# Designing a minibinder against a DUF1203 domain-containing protein

This site on a DUF1203 domain-containing protein poses a mixed chemical problem. Its strands and loops set glycines, which have only backbone to offer, among hydrophobic and charged side chains. A binder must cover that uneven surface while compensating any polar groups it takes away from water.

Target sequence: MTTYHAHPIPPTALKELRSTDDGGRRTVPLTDEEGGSPLRCCLRRSAPGERIALVTYAPLRRWAAENGVDPGAYDEQGPVFIHAEECGGPQPDGLPFANAHRTLRRYSADGRILGGTLVDAPDDAAFHNAFDDPAVALVHVRAVEYGCFLYEVRRG

Starting minibinder, 85 residues: NEEERKKELLELVEKLKAILDKIEKNKEEYPNVEDQFLDNERKELQKILERYKQGESYSTPRKRAIAVLFNIAAAAGLPIAQVFQ

Predicted complex (target, then binder):
Amino acid sequence: MTTYHAHPIPPTALKELRSTDDGGRRTVPLTDEEGGSPLRCCLRRSAPGERIALVTYAPLRRWAAENGVDPGAYDEQGPVFIHAEECGGPQPDGLPFANAHRTLRRYSADGRILGGTLVDAPDDAAFHNAFDDPAVALVHVRAVEYGCFLYEVRRG
Amino acid sequence: NEEERKKELLELVEKLKAILDKIEKNKEEYPNVEDQFLDNERKELQKILERYKQGESYSTPRKRAIAVLFNIAAAAGLPIAQVFQ
Repeated sequence: MTTYHAHPIPPTALKELRSTDDGGRRTVPLTDEEGGSPLRCCLRRSAPGERIALVTYAPLRRWAAENGVDPGAYDEQGPVFIHAEECGGPQPDGLPFANAHRTLRRYSADGRILGGTLVDAPDDAAFHNAFDDPAVALVHVRAVEYGCFLYEVRRG
Repeated sequence: NEEERKKELLELVEKLKAILDKIEKNKEEYPNVEDQFLDNERKELQKILERYKQGESYSTPRKRAIAVLFNIAAAAGLPIAQVFQ
């Protein structure tokens, strides 16, 4: 029986992103008056009044660098919300952002995109199906409407 | 109405199939696109039509097609607007 875990943006990347983002822009904190922003540092939605930042993040580029592979010229980057300051990280209570359709985008060990499938919810059965292809080393869970990165899941 | 929604879905699916064919014909311009990706996304497009015929509500097949669009853009390294060029 395989249980899958959501990997947030790691602390080392968060330290960098809180100063300069992956697009080379200086990070500017703001107060989230309304709340509800999907935070990738702790995999929950912000409460009203929290200090956050909208940053450009390149998850595949960072993953590829850590794994010594070259994903090619187009390694995807896009906007994500993070806490502006250190936070407690994710809670160990299931798969986050599960209340909507998500795209499970599959990547090979070389960082090449193998495809992507819309699922009703990101759950263990969905990830089991995604990793049934032995070529798949990494899955990105993404929002459907604008394709934004939410988190990554690794093989088992 | 349902007929107009069906027409729009079919047009989107056919356009996405044509884009995959264009990429396959011009693979030198798309060095990050694997044959396995093209095969997988073609299968996804066929499943969209089959699931819609089986009674899936229109909003879900449309979301599935949008997911394919974003997958193509990511694999080809193109902005979304350029995928339809």

Every structure and outcome here is computed, and none is measured in a laboratory. Each candidate makes a mutation in the best binder so far, called the parent, and is compared with it.

## Candidate 1: Gly77→Tyr

Problem: The binder's Gly77, in a loop, only grazes target Tyr74. Does Gly77→Tyr weaken predicted binding?

Solution: Yes, predicted binding is weaker, and the parent stays. The tyrosine finds no lasting partner, although binder Ala74 now rests against target Tyr74. The loop may need the backbone freedom of glycine.

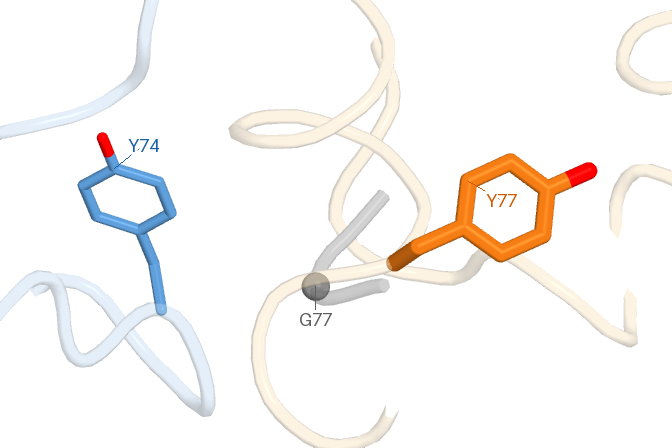
Gly77→Tyr beside target Tyr74, with the old side chain gray, the new one orange and target residues blue. Here and below, any dashes link polar atoms that lie close in one sampled model; the text counts only contacts that most of the models share.

## Candidate 2: Phe37→Val

Problem: Phe37, on the binder's second helix, lies across target Ile113, Leu114 and Gly115. Could Phe37→Val boost predicted affinity?

Solution: No, it is expected to reduce binding sharply, so phenylalanine stays. The candidate cannot be placed reliably on the target. A short, branched valine probably cannot cover the stretch that the flat ring spans.

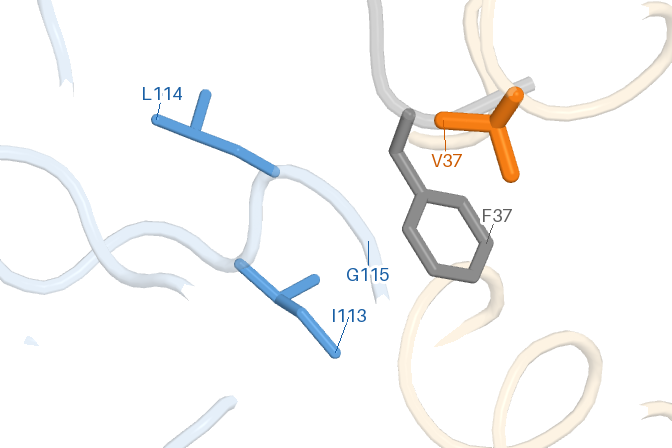
Phe37→Val with target Ile113, Leu114 and Gly115.

## Candidate 3: Glu44→Arg

Problem: Binder Glu44, on the second helix, rests against target Thr117 and hydrogen-bonds to it. Would Glu44→Arg make modelled binding worse or better?

Solution: Far worse in the prediction, and the mutation is dropped. No dependable binding arrangement emerges. Glutamate can accept a hydrogen bond from a threonine hydroxyl, whereas arginine, a longer donor of opposite charge, probably fits poorly.

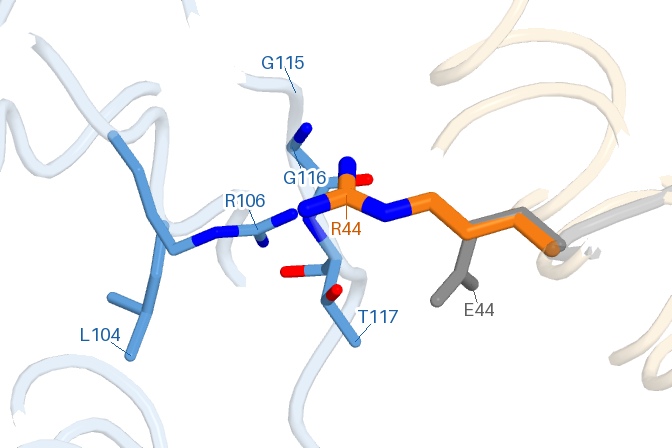
Glu44→Arg, laid onto the parent's pose, with target Leu104, Arg106, Gly115, Gly116 and Thr117.

## Candidate 4: Gln36→His

Problem: Binder Gln36, on the second helix, leans on target Leu114 and hydrogen-bonds to target Asp133. Is the Gln36→His candidate predicted to bind less or more tightly than the parent?

Solution: Less tightly, as modelled, so the parent stands. Histidine keeps both interactions, which leaves the decline unexplained by the contacts.

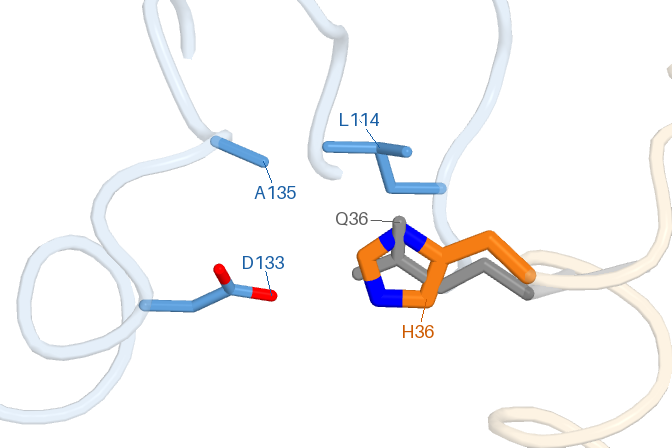
Gln36→His with target Leu114, Asp133 and Ala135.

## Candidate 5: Glu41→His

Problem: Binder Glu41, on the second helix, hydrogen-bonds to the backbone of target Gly116. Does Glu41→His make this a weaker binder in the prediction?

Solution: Yes, predicted binding is much weaker, and glutamate stays. The binder's placement becomes uncertain. A carboxylate is well suited to accepting a bond from a backbone NH, and a histidine ring may lack the necessary geometry.

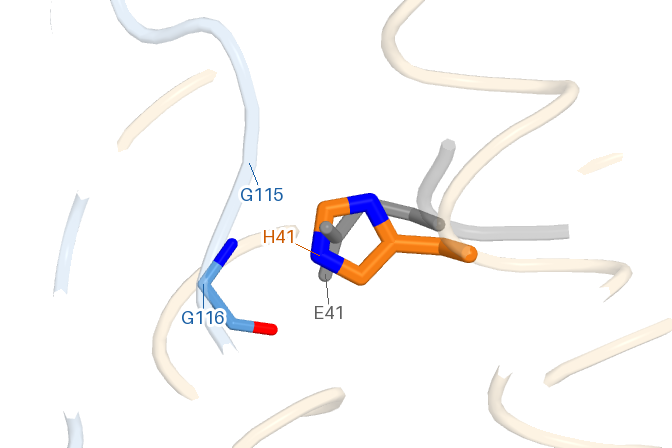
Glu41→His with target Gly115 and Gly116.

## Candidate 6: Glu34→Ala

Problem: Binder Glu34, in a loop, lies against target Arg112. Could Glu34→Ala raise computed affinity?

Solution: No, computed binding stays about level, and the parent is kept. Alanine only brushes target Arg112, Ile113 and Leu114. The backbone of binder Pro31 gains a hydrogen bond to target Arg112, while binder Gln36 loses its bond to target Asp133. These changes may offset one another.

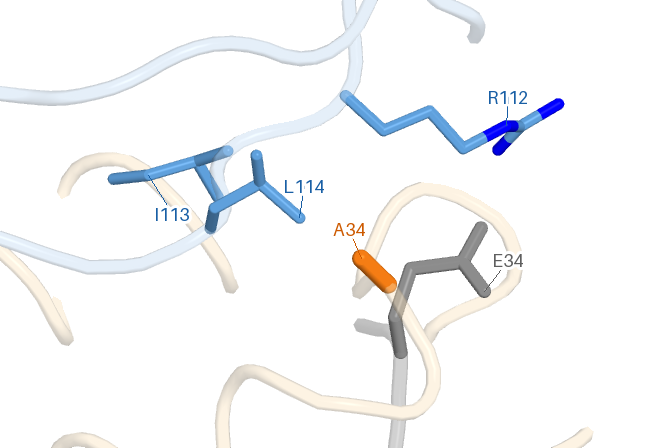
Glu34→Ala with target Arg112, Ile113 and Leu114.

## Candidate 7: Phe70→Ile

Problem: Binder Phe70, on the third helix, sits against the target loop of Glu145, Tyr146 and Gly147, and its backbone hydrogen-bonds to target Arg105. Would Phe70→Ile be worse or better for predicted binding?

Solution: Predicted binding is worse, so the parent remains. The modelled complex is too uncertain to read contacts from. A flat ring may fit this loop better than a branched aliphatic chain.

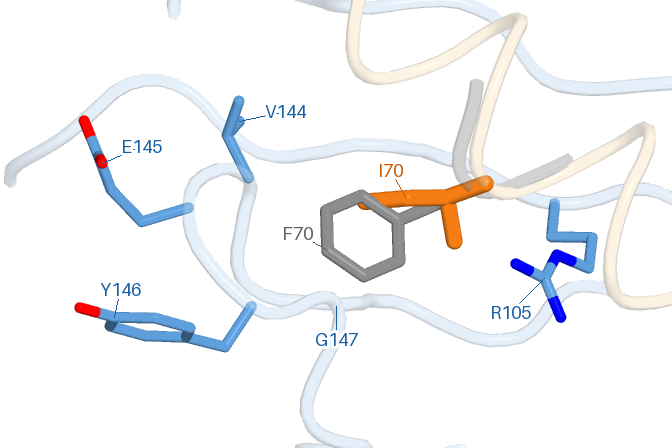
Phe70→Ile with target Arg105, Val144, Glu145, Tyr146 and Gly147.

## Candidate 8: Gln36→Arg

Problem: Binder Gln36, on the second helix, touches target Leu114 and hydrogen-bonds to target Asp133. Should the Gln36→Arg candidate be expected to bind less or more strongly than the parent?

Solution: More strongly, by prediction, and it becomes the parent. Arginine stays against target Leu114 but gives up the hydrogen bond, so the contacts alone do not explain the gain. Longer-range attraction to the negative charge of target Asp133 is one possibility.

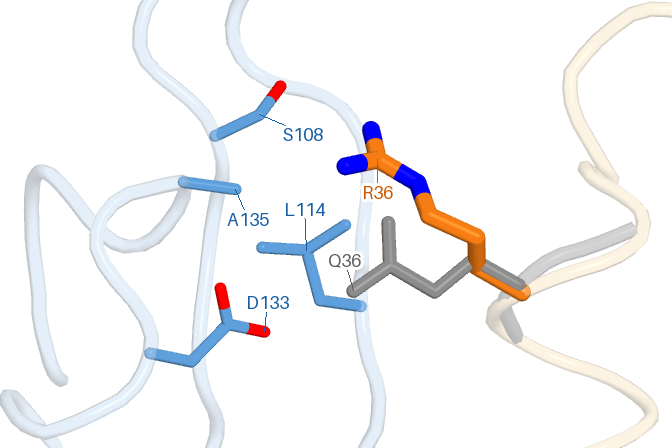
Gln36→Arg with target Ser108, Leu114, Asp133 and Ala135.

## Candidate 9: Asn32→Asp

Problem: In the new parent, the binder's loop residue Asn32 rests on target Tyr74. Does Asn32→Asp weaken modelled binding?

Solution: No, modelled binding is essentially unchanged, and asparagine stays. Aspartate touches target Gly72 and Tyr74, hydrogen-bonds to the backbone of target Ala73 and forms a salt bridge with target Arg112. Binder Lys63 loses its packing against target His101. The cost of stripping water from a carboxylate may cancel what the new contacts earn.

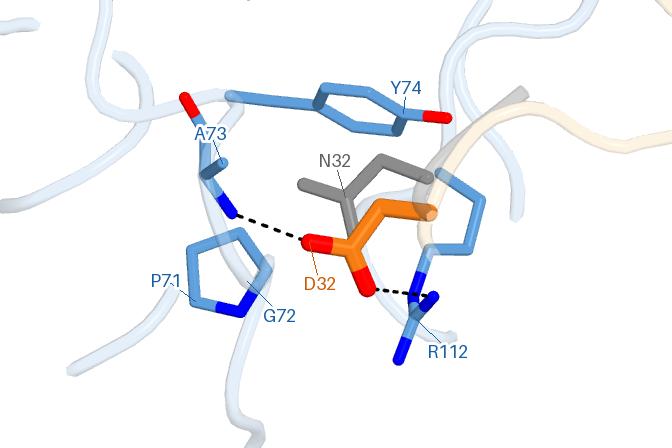
Asn32→Asp with target Pro71, Gly72, Ala73, Tyr74 and Arg112.

## Candidate 10: Lys63→Glu

Problem: Binder Lys63, on the third helix, hydrogen-bonds to target His101 and lies against target His101, Leu118 and Val144. Could Lys63→Glu boost predicted affinity?

Solution: Yes, it is expected to boost binding, and the mutation is carried forward. Glutamate retains a hydrogen bond to target His101 and contact with target Val144, while binder Thr60 now meets that histidine too. The histidine may prefer a negatively charged acceptor to a positively charged donor.

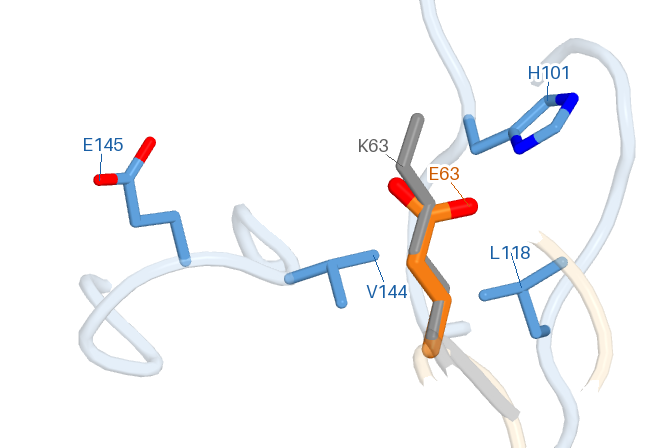
Lys63→Glu with target His101, Leu118, Val144 and Glu145.

## Candidate 11: Glu63→Leu

Problem: The binder's newly placed Glu63 hydrogen-bonds to target His101 and touches target Val144. Would Glu63→Leu make computed binding worse or better?

Solution: Worse, as computed, so glutamate stays. Leucine nestles against target His101, Leu118 and Val144, but its side chain cannot hydrogen-bond. Binder Thr60 and Ala67 also lose contact with target His101 and Thr103, respectively. Hydrophobic packing seems an inadequate substitute for the polar interaction.

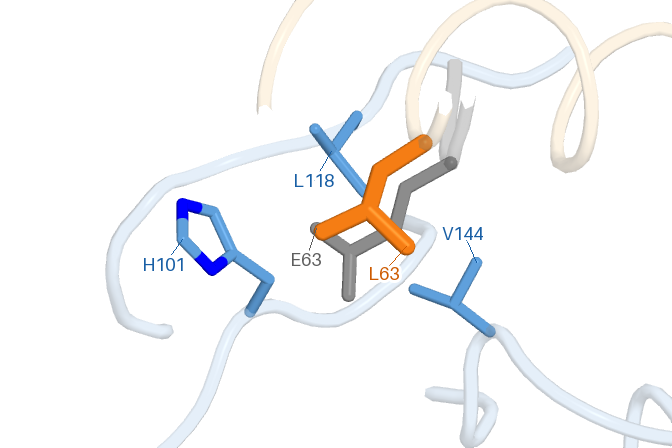
Glu63→Leu with target His101, Leu118 and Val144.

## Candidate 12: Glu34→Asp

Problem: The binder's loop residue Glu34 rests against target Arg112. Is the Glu34→Asp candidate predicted to hold the target less or more tightly than the parent?

Solution: Less tightly, by prediction, and it is set aside. Aspartate only skims target Arg112, Ile113 and Leu114, and binder Ala67 leaves target Thr103. Since alanine is tolerated in an earlier parent, shortness alone is an unlikely cause, but a poorly placed charge may contribute.

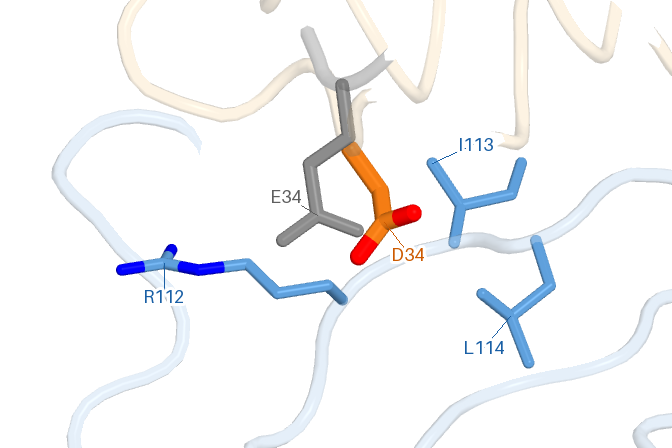
Glu34→Asp with target Arg112, Ile113 and Leu114.

## Candidate 13: Asn71→His

Problem: Binder Asn71, on the third helix, hydrogen-bonds to target Arg105 and to the backbone of target Gly116. Does Asn71→His weaken predicted binding?

Solution: Yes, predicted binding is far weaker, so asparagine stays. No trustworthy complex results. A small amide can donate and accept hydrogen bonds at once, and the bulkier ring probably cannot bridge the same partners.

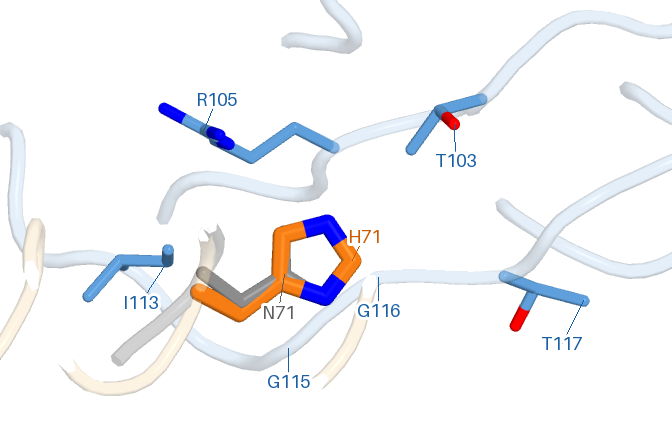
Asn71→His with target Thr103, Arg105, Ile113, Gly115, Gly116 and Thr117.

## Candidate 14: Glu41→Tyr

Problem: Binder Glu41 reaches from the second helix to hydrogen-bond with the backbone of target Gly116. Could Glu41→Tyr increase modelled affinity?

Solution: No, modelled binding falls steeply, and the parent stands. As with histidine here, the binder has no reliable position on the target. Both results suggest that an aromatic side chain, even a polar one, cannot replace the slim carboxylate.

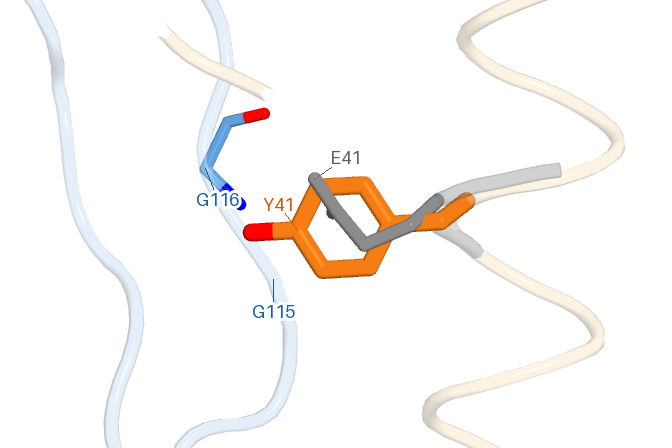
Glu41→Tyr with target Gly115 and Gly116.

## Candidate 15: Phe70→His

Problem: In the current parent, binder Phe70 on the third helix lies against target Tyr146 and Gly147. Would Phe70→His make predicted binding worse or better?

Solution: Better, as predicted, and this candidate becomes the parent. Histidine keeps that packing and hydrogen-bonds to the backbone of target Val144, Glu145 and Gly147, while its own backbone bonds to target Arg105. Target Glu145 gains a salt bridge with binder Arg62 and contact with binder Ile66, although binder Arg64 loses its bond to the backbone of target Leu118. Histidine probably benefits from keeping the flat shape that isoleucine lacks while adding nitrogens that pair with the loop's backbone.

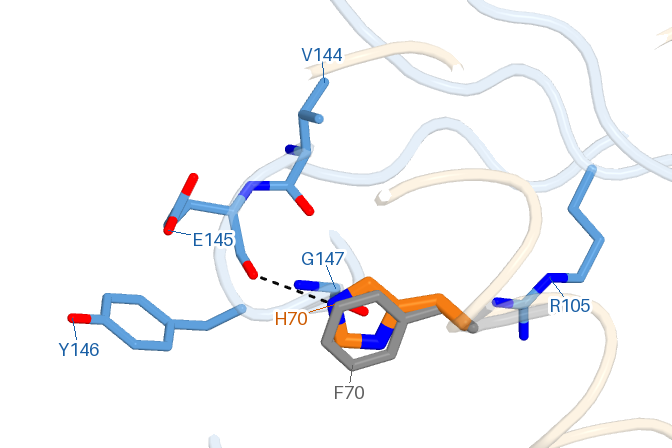
Phe70→His with target Arg105, Val144, Glu145, Tyr146 and Gly147.

## Candidate 16: Glu34→Gln

Problem: Binder Glu34, in its loop, still contacts target Arg112. Is the Glu34→Gln candidate expected to bind less or more strongly than the parent?

Solution: About equally, in the prediction, so glutamate stays. Glutamine keeps the contact, while binder His70 loses its bond to the backbone of target Gly147. The negative charge appears dispensable here.

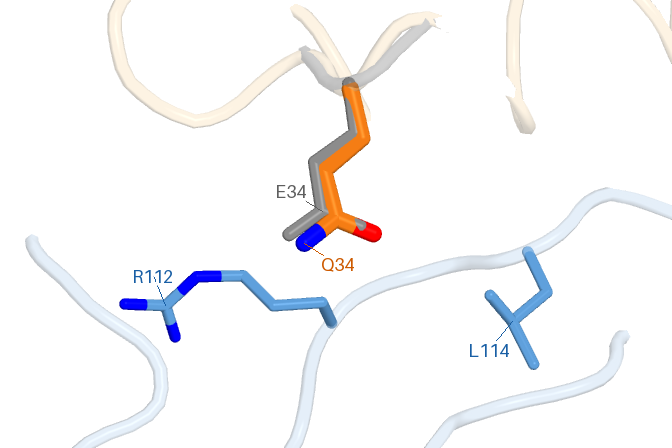
Glu34→Gln with target Arg112 and Leu114.

## Candidate 17: Lys15→Arg

Problem: Binder Lys15, on the first helix, makes no persistent contact with the target. Does Lys15→Arg weaken computed binding?

Solution: No, computed binding is about the same, and the parent is retained. Arginine also finds no target partner, which probably explains the level result. Binder His70 loses its bond to the backbone of target Gly147, with no evident cost.

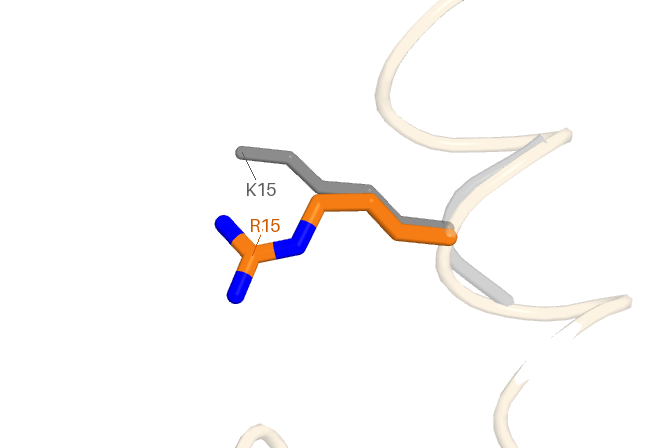
Lys15→Arg, with no target residue close enough to be drawn.

## What this target wants from a binder

The best design carries Gln36→Arg + Lys63→Glu + Phe70→His. It is predicted to bind far better than the starting design, and its interface is modelled with confidence.

Final sequence: NEEERKKELLELVEKLKAILDKIEKNKEEYPNVEDRFLDNERKELQKILERYKQGESYSTPRERAIAVLHNIAAAAGLPIAQVFQ

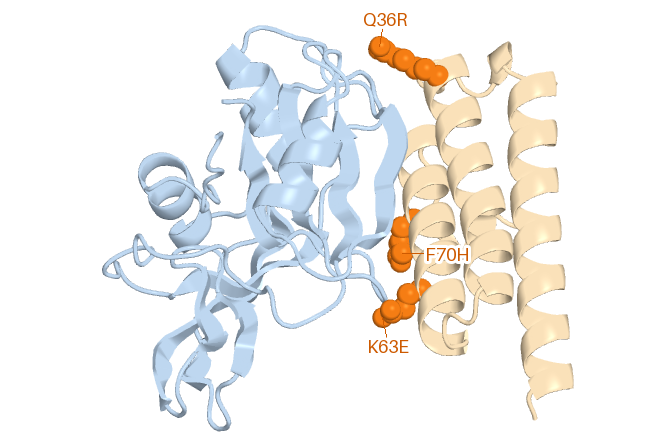
The whole final complex, with the target pale blue, the binder pale orange and the side chains that differ from the start as orange spheres.

The predictions favor an interface carried by the binder's second and third helices, with much of its hydrogen bonding directed at target backbone. On the second helix, they favor the broad ring of Phe37 over target Ile113 to Gly115, the carboxylates of Glu41 and Glu44 at target Gly116 and Thr117, and the long, positive Arg36 beside target Leu114. On the third, they favor the acidic Glu63 at target His101, the polar ring of His70 against the target loop from Val144 to Gly147, and the compact amide of Asn71 between target Arg105 and Gly116.

The largest predicted penalties in the binder come from valine at 37, histidine or tyrosine at 41, arginine at 44 and histidine at 71. The predictions also disfavor aspartate at 34, histidine at 36, leucine at 63, isoleucine at 70 and tyrosine at 77. They tolerate arginine at 15, alanine or glutamine at 34, and aspartate at 32, where extra contacts bring no predicted gain.